Shaping a Minibinder for a TetR/AcrR Family Regulator

At the heart of our site is a phenylalanine, an aromatic ring amid leucines and glycines on a mostly helical surface edged with charged residues. It belongs to our target, a TetR/AcrR family transcriptional regulator C-terminal domain-containing protein from Eubacteriales. Every structure and every change in binding we discuss is a computed judgment, not a measurement.

Here is the target: MKAMIAETFFSMARGKSMDKITVTDLVERCKISRQTFYYHFKDIMDVLEWAMEETVGRTLERSLKVGSDQEAMEIFVSMMLENRDFIRHLLHSQHREQIERIIVDGVRSYLWKAYQLRSPRHTISHTDLELMLDFGAYGLSGLMLQVGQQEQVDEKRLADQLCRLLTGRLFTALPGKA

And here is the starting minibinder, 65 residues long: SARREEKKRKLRRAKRLYPALQREYEESKRSGEDPDFTKLLKNFVNVAKSFIRKLERELAAEAAS

Computed backbone of the complex, before any changes:
Amino acid sequence: MKAMIAETFFSMARGKSMDKITVTDLVERCKISRQTFYYHFKDIMDVLEWAMEETVGRTLERSLKVGSDQEAMEIFVSMMLENRDFIRHLLHSQHREQIERIIVDGVRSYLWKAYQLRSPRHTISHTDLELMLDFGAYGLSGLMLQVGQQEQVDEKRLADQLCRLLTGRLFTALPGKA
Amino acid sequence: SARREEKKRKLRRAKRLYPALQREYEESKRSGEDPDFTKLLKNFVNVAKSFIRKLERELAAEAAS
């Protein structure tokens, strides 16, 4: 049910501003009641938040099947590029600030879960980990909007640069222990 | 408060990170060998600067309340 509602919403949002999509319009297109919609979601923005969580989960599942941080970053970069034009379209909404928070929170959630599942040892302090997650979430989210200005993107090279920046170069500048 | 002390720790760490990012950016810019990497570094420098400003504003607001 949630997946069908979300797919219908995104189909409508590709054709017009999401600000013009009402719950009434959405349930009409889905052929469901308003009561059925509100059983699953609080509002339209909750649909977007749910879809981000689903995307994070699928991307993470794919990243767990690869053996290196480089390959995992390539999967993230590929997901980012697949969605960049649609995300830019959504950011024309009057809800831009909330949409930006949903994106940043999603990226942060991905980085946190990836850290938990790919790191065999936890030698970094809690404070440094939280800084890494916040910085990565904002930095990667902001980069999504900039990369879309380039016609050709070398995904493997970009992933390599991001890996070196986030895992190697930046965190050698921080104390290893609290 | 515990939240205020955590923000102070984050701010101190971010202020250590910023000079390292700025140095990487300036070296990349100077070499000119990889303009795309230079743009990436500039993005992260700006994010670090914005993050420091946000934490400073939040800490100042908490001190005033």

That phenylalanine is the target's Phe135, and the binder approaches it with two helices, offering Leu17 and Leu21 from the first and Phe44 and Val47 from the second. Substitutions are always in the binder. We compare each mutant with the best design so far, the incumbent, beginning with the starting sequence.

Relative to the incumbent, L40K is predicted to bind worse. The binder's Leu40, on the second helix, rests against the target's Leu143 and Leu162. The model cannot place the mutant reliably, so we have no new contacts to read, but a charged amine is plausibly a poor guest among leucines.

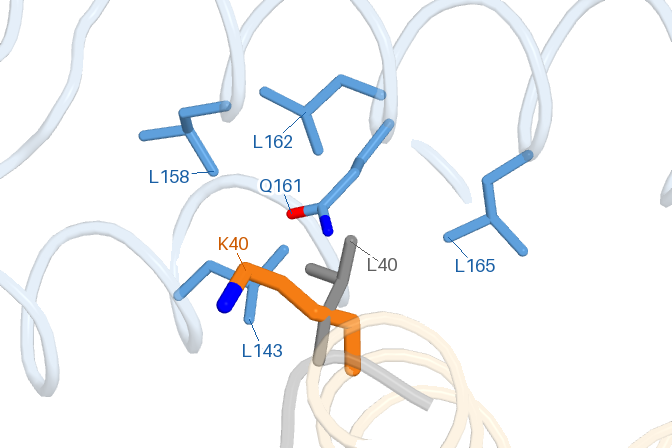
L40K near the target's Leu143, Leu162 and Leu165, with the old side chain in gray, the new one in orange and target residues in blue. In every panel, a dashed line is a polar contact in that particular model; the discussion ignores those that don't recur across predictions.

Now we evaluate L40M, and the result is predicted to bind about as tightly as the incumbent. Methionine keeps the greasy character that leucine offers the target's Leu143 and Leu162, which may be why it fares differently from lysine. Its placement is also uncertain, though, so we keep Leu40.

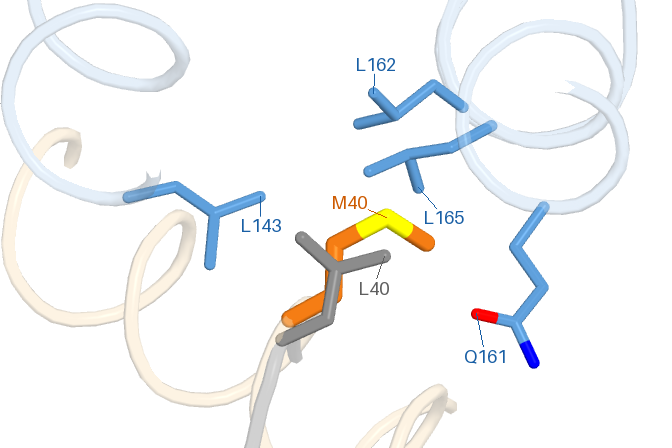
L40M beside the target's Leu143, Gln161, Leu162 and Leu165.

With F44K, the binder is expected to bind less tightly. Phe44, a turn further along, sits among the target's Phe135, Gly139, Leu162, Leu165 and Leu166. Again no trustworthy arrangement emerges. We can only infer that trading a broad ring for a flexible, charged chain suits this nonpolar hollow badly.

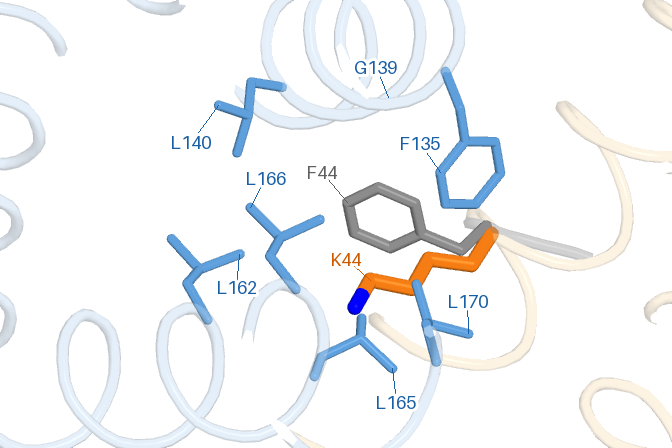
F44K, laid onto the earlier design's pose, with the target's Phe135, Gly139, Leu162, Leu165 and Leu166.

For E6F, predicted binding goes up. Glu6, early in the first helix, has no consistent partner on the target, whereas phenylalanine lies against the target's His126, Thr127 and Glu130. Even polar residues offer carbon surfaces for a ring to cover, so the interface seems to have grown at its edge. Elsewhere, the binder's Phe37 picks up the target's Arg169. This mutant becomes the incumbent.

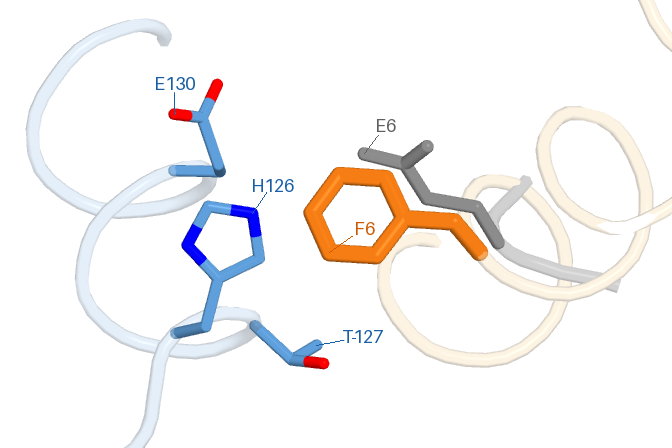
E6F with the target's His126, Thr127 and Glu130.

Against the incumbent, N43H is predicted to make a far better binder. Asn43, on the second helix, hydrogen-bonds to the backbone of the target's Gly139. Histidine keeps that bond, adds bonds to the Leu143 backbone and to Gln146, and nestles against these residues and Gly142. Glycines leave a helix's backbone exposed, and a flat ring with polar nitrogens seems well suited to both covering it and bonding to it. We carry His43 forward alongside Phe6.

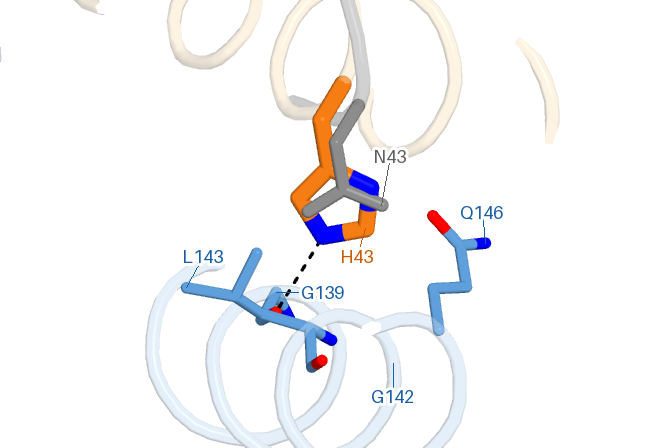
N43H with the target's Gly139, Gly142, Leu143 and Gln146.

Compared with this incumbent, A48V probably binds worse, according to the model. Alanine and valine at this second-helix position both touch the target's Phe135, so no partner is gained, while the binder's Phe51 loses the target's Tyr138. Valine branches right next to the backbone, which helices accommodate poorly, and that may unsettle its neighbors. Ala48 stays.

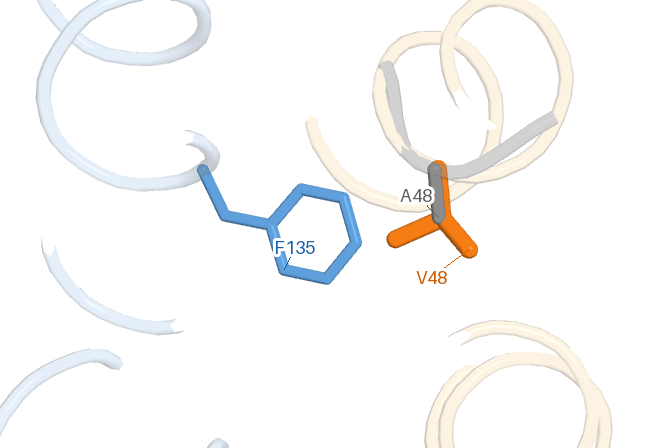
A48V beside the target's Phe135.

Next we evaluate F6L together with A14R, and the result is predicted to be a far looser binder. Leu6 fails to hold the ring's contacts with the target's His126, Thr127 and Glu130. Arg14, also on the first helix, touches the target's Leu131 just as alanine does. Meanwhile the binder's Lys10 loses Leu131 and its salt bridge to Asp134, and its Val47 loses Tyr138. Because the substitutions arrive together, we cannot apportion the blame, and we keep neither.

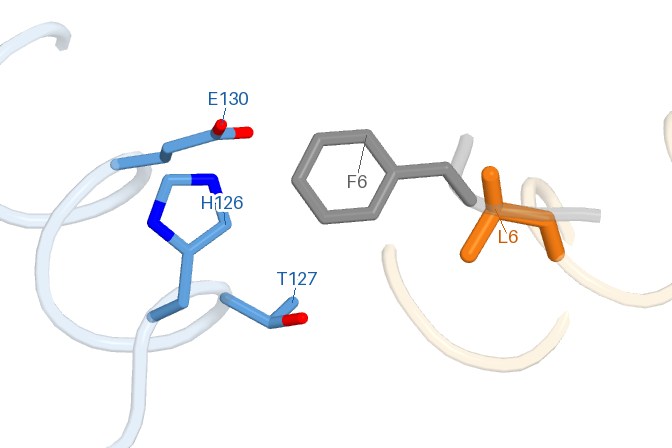
F6L with the target's His126, Thr127 and Glu130.

With F6Q alone, the binder is expected to bind less tightly. Glutamine only grazes the target's His126 and Glu130 and gives up Thr127. Glutamate, leucine and glutamine have each failed to settle on this patch, which suggests that it rewards a broad, flat ring. Phe6 remains.

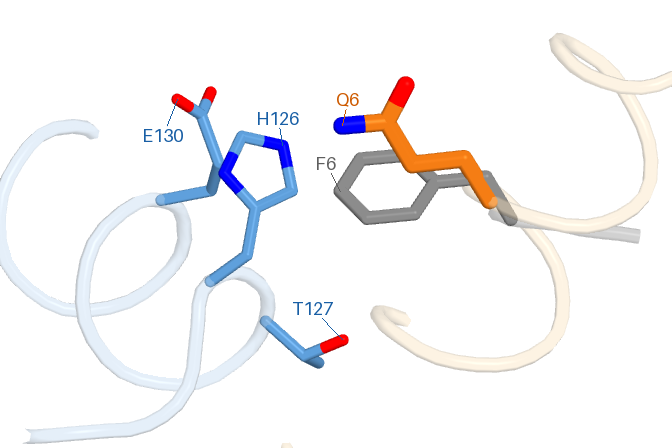
F6Q with the target's His126, Thr127 and Glu130.

For D36L, predicted binding drops sharply. In the incumbent, Asp36 on the second helix leans against the target's Arg157 and forms a salt bridge with it. Leucine cannot pair with that charge, and merely brushes the target's Val147, Glu151 and Leu158. The binder's Arg9 gains a hydrogen bond to Thr127, but its Leu40 loses Leu165, its His43 loses the Leu143 backbone bond, and its Val47 loses Gly139. The salt bridge may therefore help seat the whole helix, and we retain Asp36.

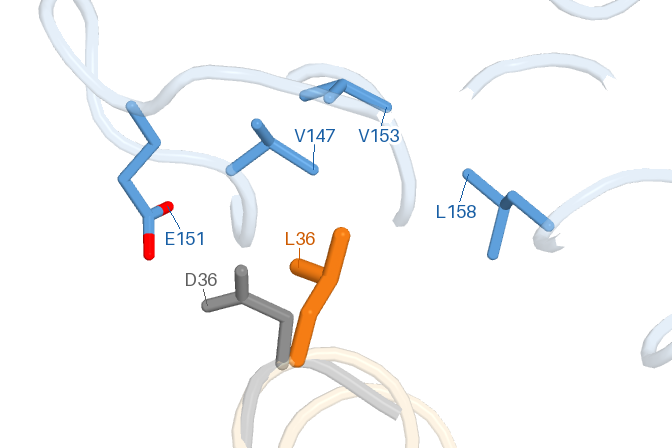
D36L, with the old binder laid onto the new pose, near the target's Val147, Glu151 and Leu158.

Set against the incumbent, R13M is predicted to leave a far poorer binder. Arg13, on the first helix, makes a salt bridge with the target's Asp128. Methionine touches Asp128, Leu131 and Leu174 but brings no charge. The binder's Arg9 gains contact with Thr127, while its Val47 loses Tyr138 and Gly139. Nonpolar contact apparently does not repay the lost ion pair.

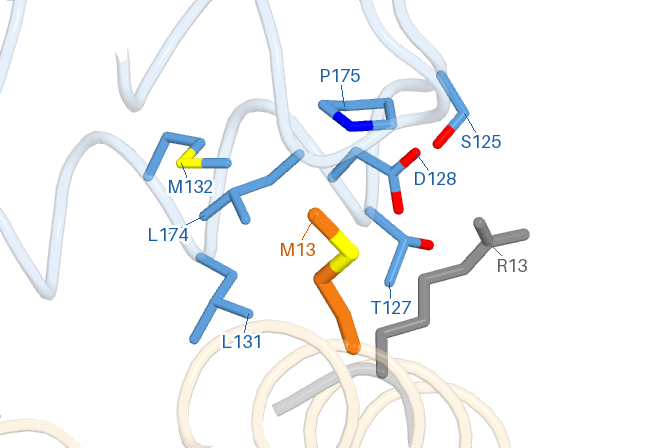
R13M with the target's Asp128, Leu131 and Leu174.

Relative to the same incumbent, R13W is also predicted to bind far worse. Tryptophan reaches the target's Leu131, Phe135 and Leu174 but abandons Asp128. The binder's Phe6 loses His126, its Leu17 loses Leu174, and its Phe51 loses Leu131. A slender replacement and a bulky one both fare badly, which points to the charge they both lack. Arg13 stays.

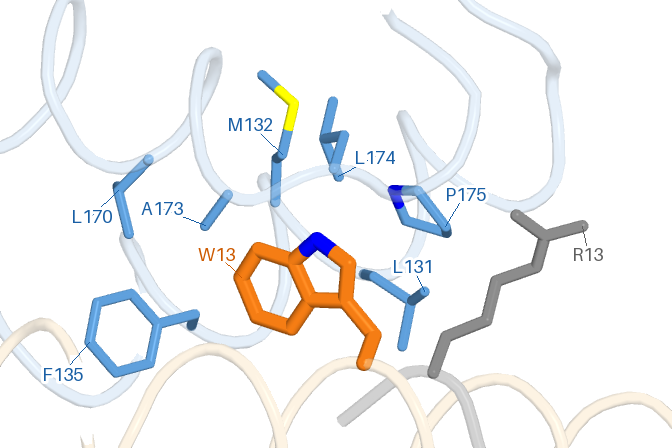
R13W with the target's Leu131, Phe135 and Leu174.

When we evaluate F44Y, we get a far looser binder in the prediction. Tyrosine keeps the target's Gly139, Leu165 and Leu166, touches Phe135, and hydrogen-bonds to the Leu140 backbone. However, it loses Leu162, and the binder's Asp34 loses its hydrogen bond to Gln161. A new hydrogen bond, then, need not be a net gain. Taken with the lysine result, this suggests a hollow that dislikes polar groups, so we keep Phe44.

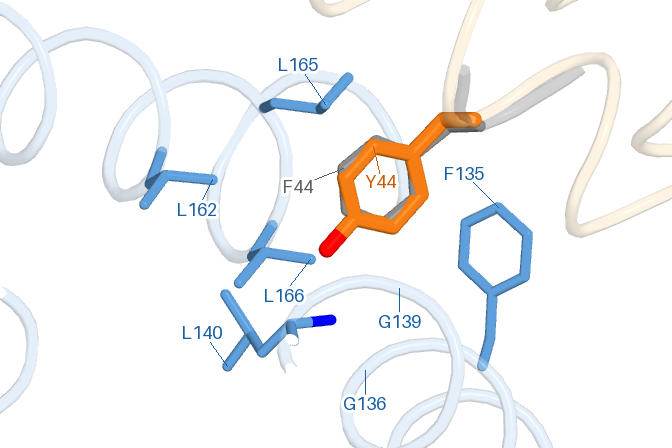
F44Y among the target's Phe135, Gly139, Leu140, Leu162, Leu165 and Leu166.

With K10N, the binder is expected to bind much less tightly. Lys10, on the first helix, does double duty, laying its carbon chain against the target's Leu131 and pairing its amine with Asp134. Asparagine, short and neutral, only skims Thr127 and Leu131, and the binder's Phe51 loses Tyr138. Both reach and charge probably matter, and Lys10 stays.

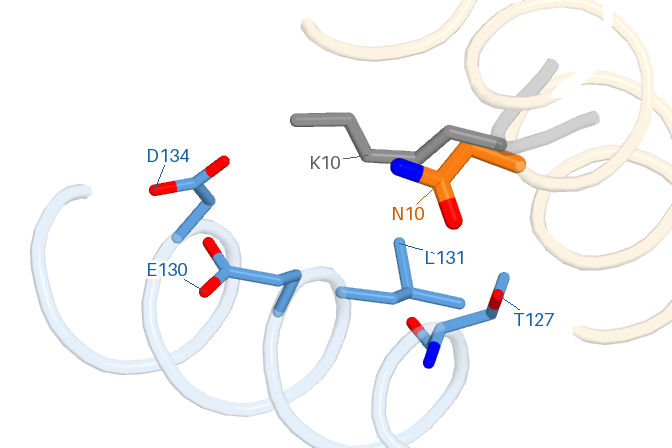
K10N with the target's Thr127, Leu131 and Asp134.

For F51L, predicted binding rises. Phe51, on the second helix, contacts the target's Leu131, Asp134 and Tyr138. Leucine keeps the latter two and exchanges Leu131 for Phe135, while the binder's Leu17 loses Leu174 and its Leu21 loses Leu170. A smaller nonpolar side chain may fit better beside the target's rings, although the contacts alone do not explain the gain. This mutant is our new incumbent.

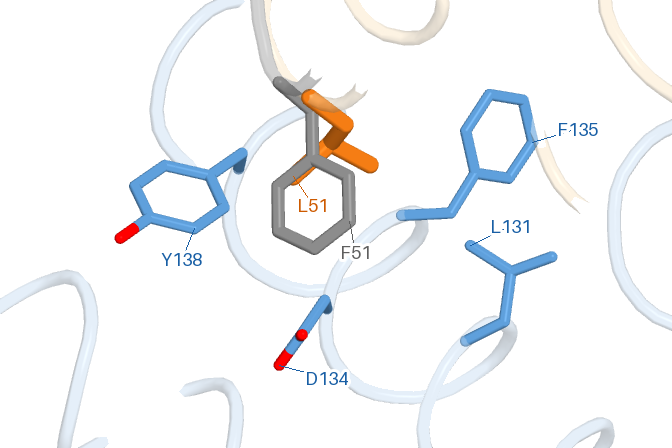
F51L with the target's Leu131, Asp134, Phe135 and Tyr138.

Against that incumbent, P19A together with S50M is predicted to give a better binder. Neither proline nor alanine at position 19 engages the target consistently, but removing a proline could steady the first helix. On the second helix, Ser50 has no regular partner, whereas methionine reaches the target's Tyr138, and its thioether is a natural match for an aromatic ring. The binder's Lys10 also gains Thr127. Either substitution, or both, could be responsible, and we carry both forward.

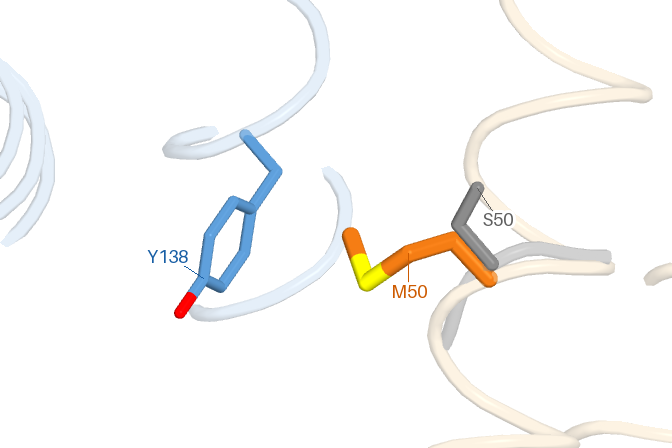
S50M beside the target's Tyr138.

Relative to the updated incumbent, A48L is predicted to bind about the same. Alanine now only grazes the target's Phe135, and leucine makes fuller contact to no clear benefit. Since leucine is tolerated here, bulk alone is unlikely to explain the valine result, though the surrounding design has changed in between. We keep Ala48.

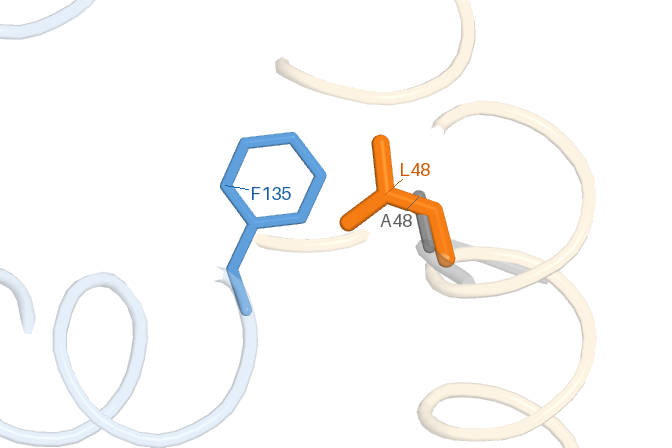
A48L beside the target's Phe135.

Our best design overall thus carries E6F, P19A, N43H, S50M and F51L. Its interface is modelled with confidence, and it is predicted to bind far better than the starting design.

Here is its sequence: SARREFKKRKLRRAKRLYAALQREYEESKRSGEDPDFTKLLKHFVNVAKMLIRKLERELAAEAAS

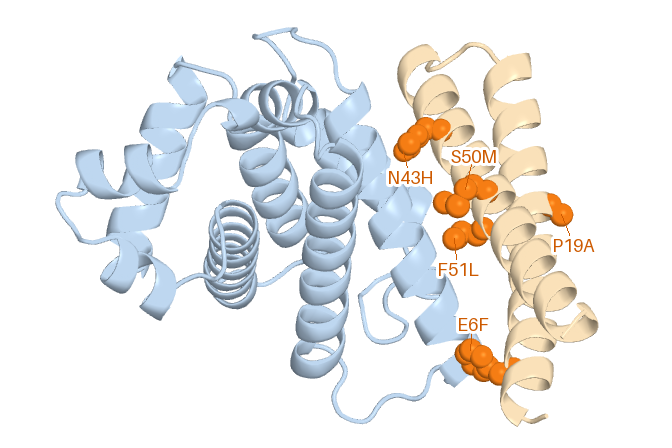
The whole final complex, with the target in pale blue, the binder in pale orange and the side chains that differ from the start as orange spheres.

So what does this target want? The predictions favor a nonpolar center, with the binder's Phe44 and Leu40 among the target's leucines. The binder's Leu17, Leu21 and Val47, untested here, gather around Phe135. Beside the target's Tyr138, leucine is preferred to phenylalanine at binder position 51, and methionine at 50 looks useful, though it is only tested along with alanine at 19. Two rings are favored, phenylalanine at binder position 6 over the His126 patch and histidine at 43 against the glycine-exposed backbone.

Around that center, the predictions favor matched charges: the binder's Lys10 with the target's Asp134, its Arg13 with Asp128, and its Asp36 with Arg157. They argue against lysine at binder positions 40 or 44, a hydroxyl on the ring at 44, valine at 48, and giving up any of those salt bridges for a neutral side chain, even one that touches more of the target.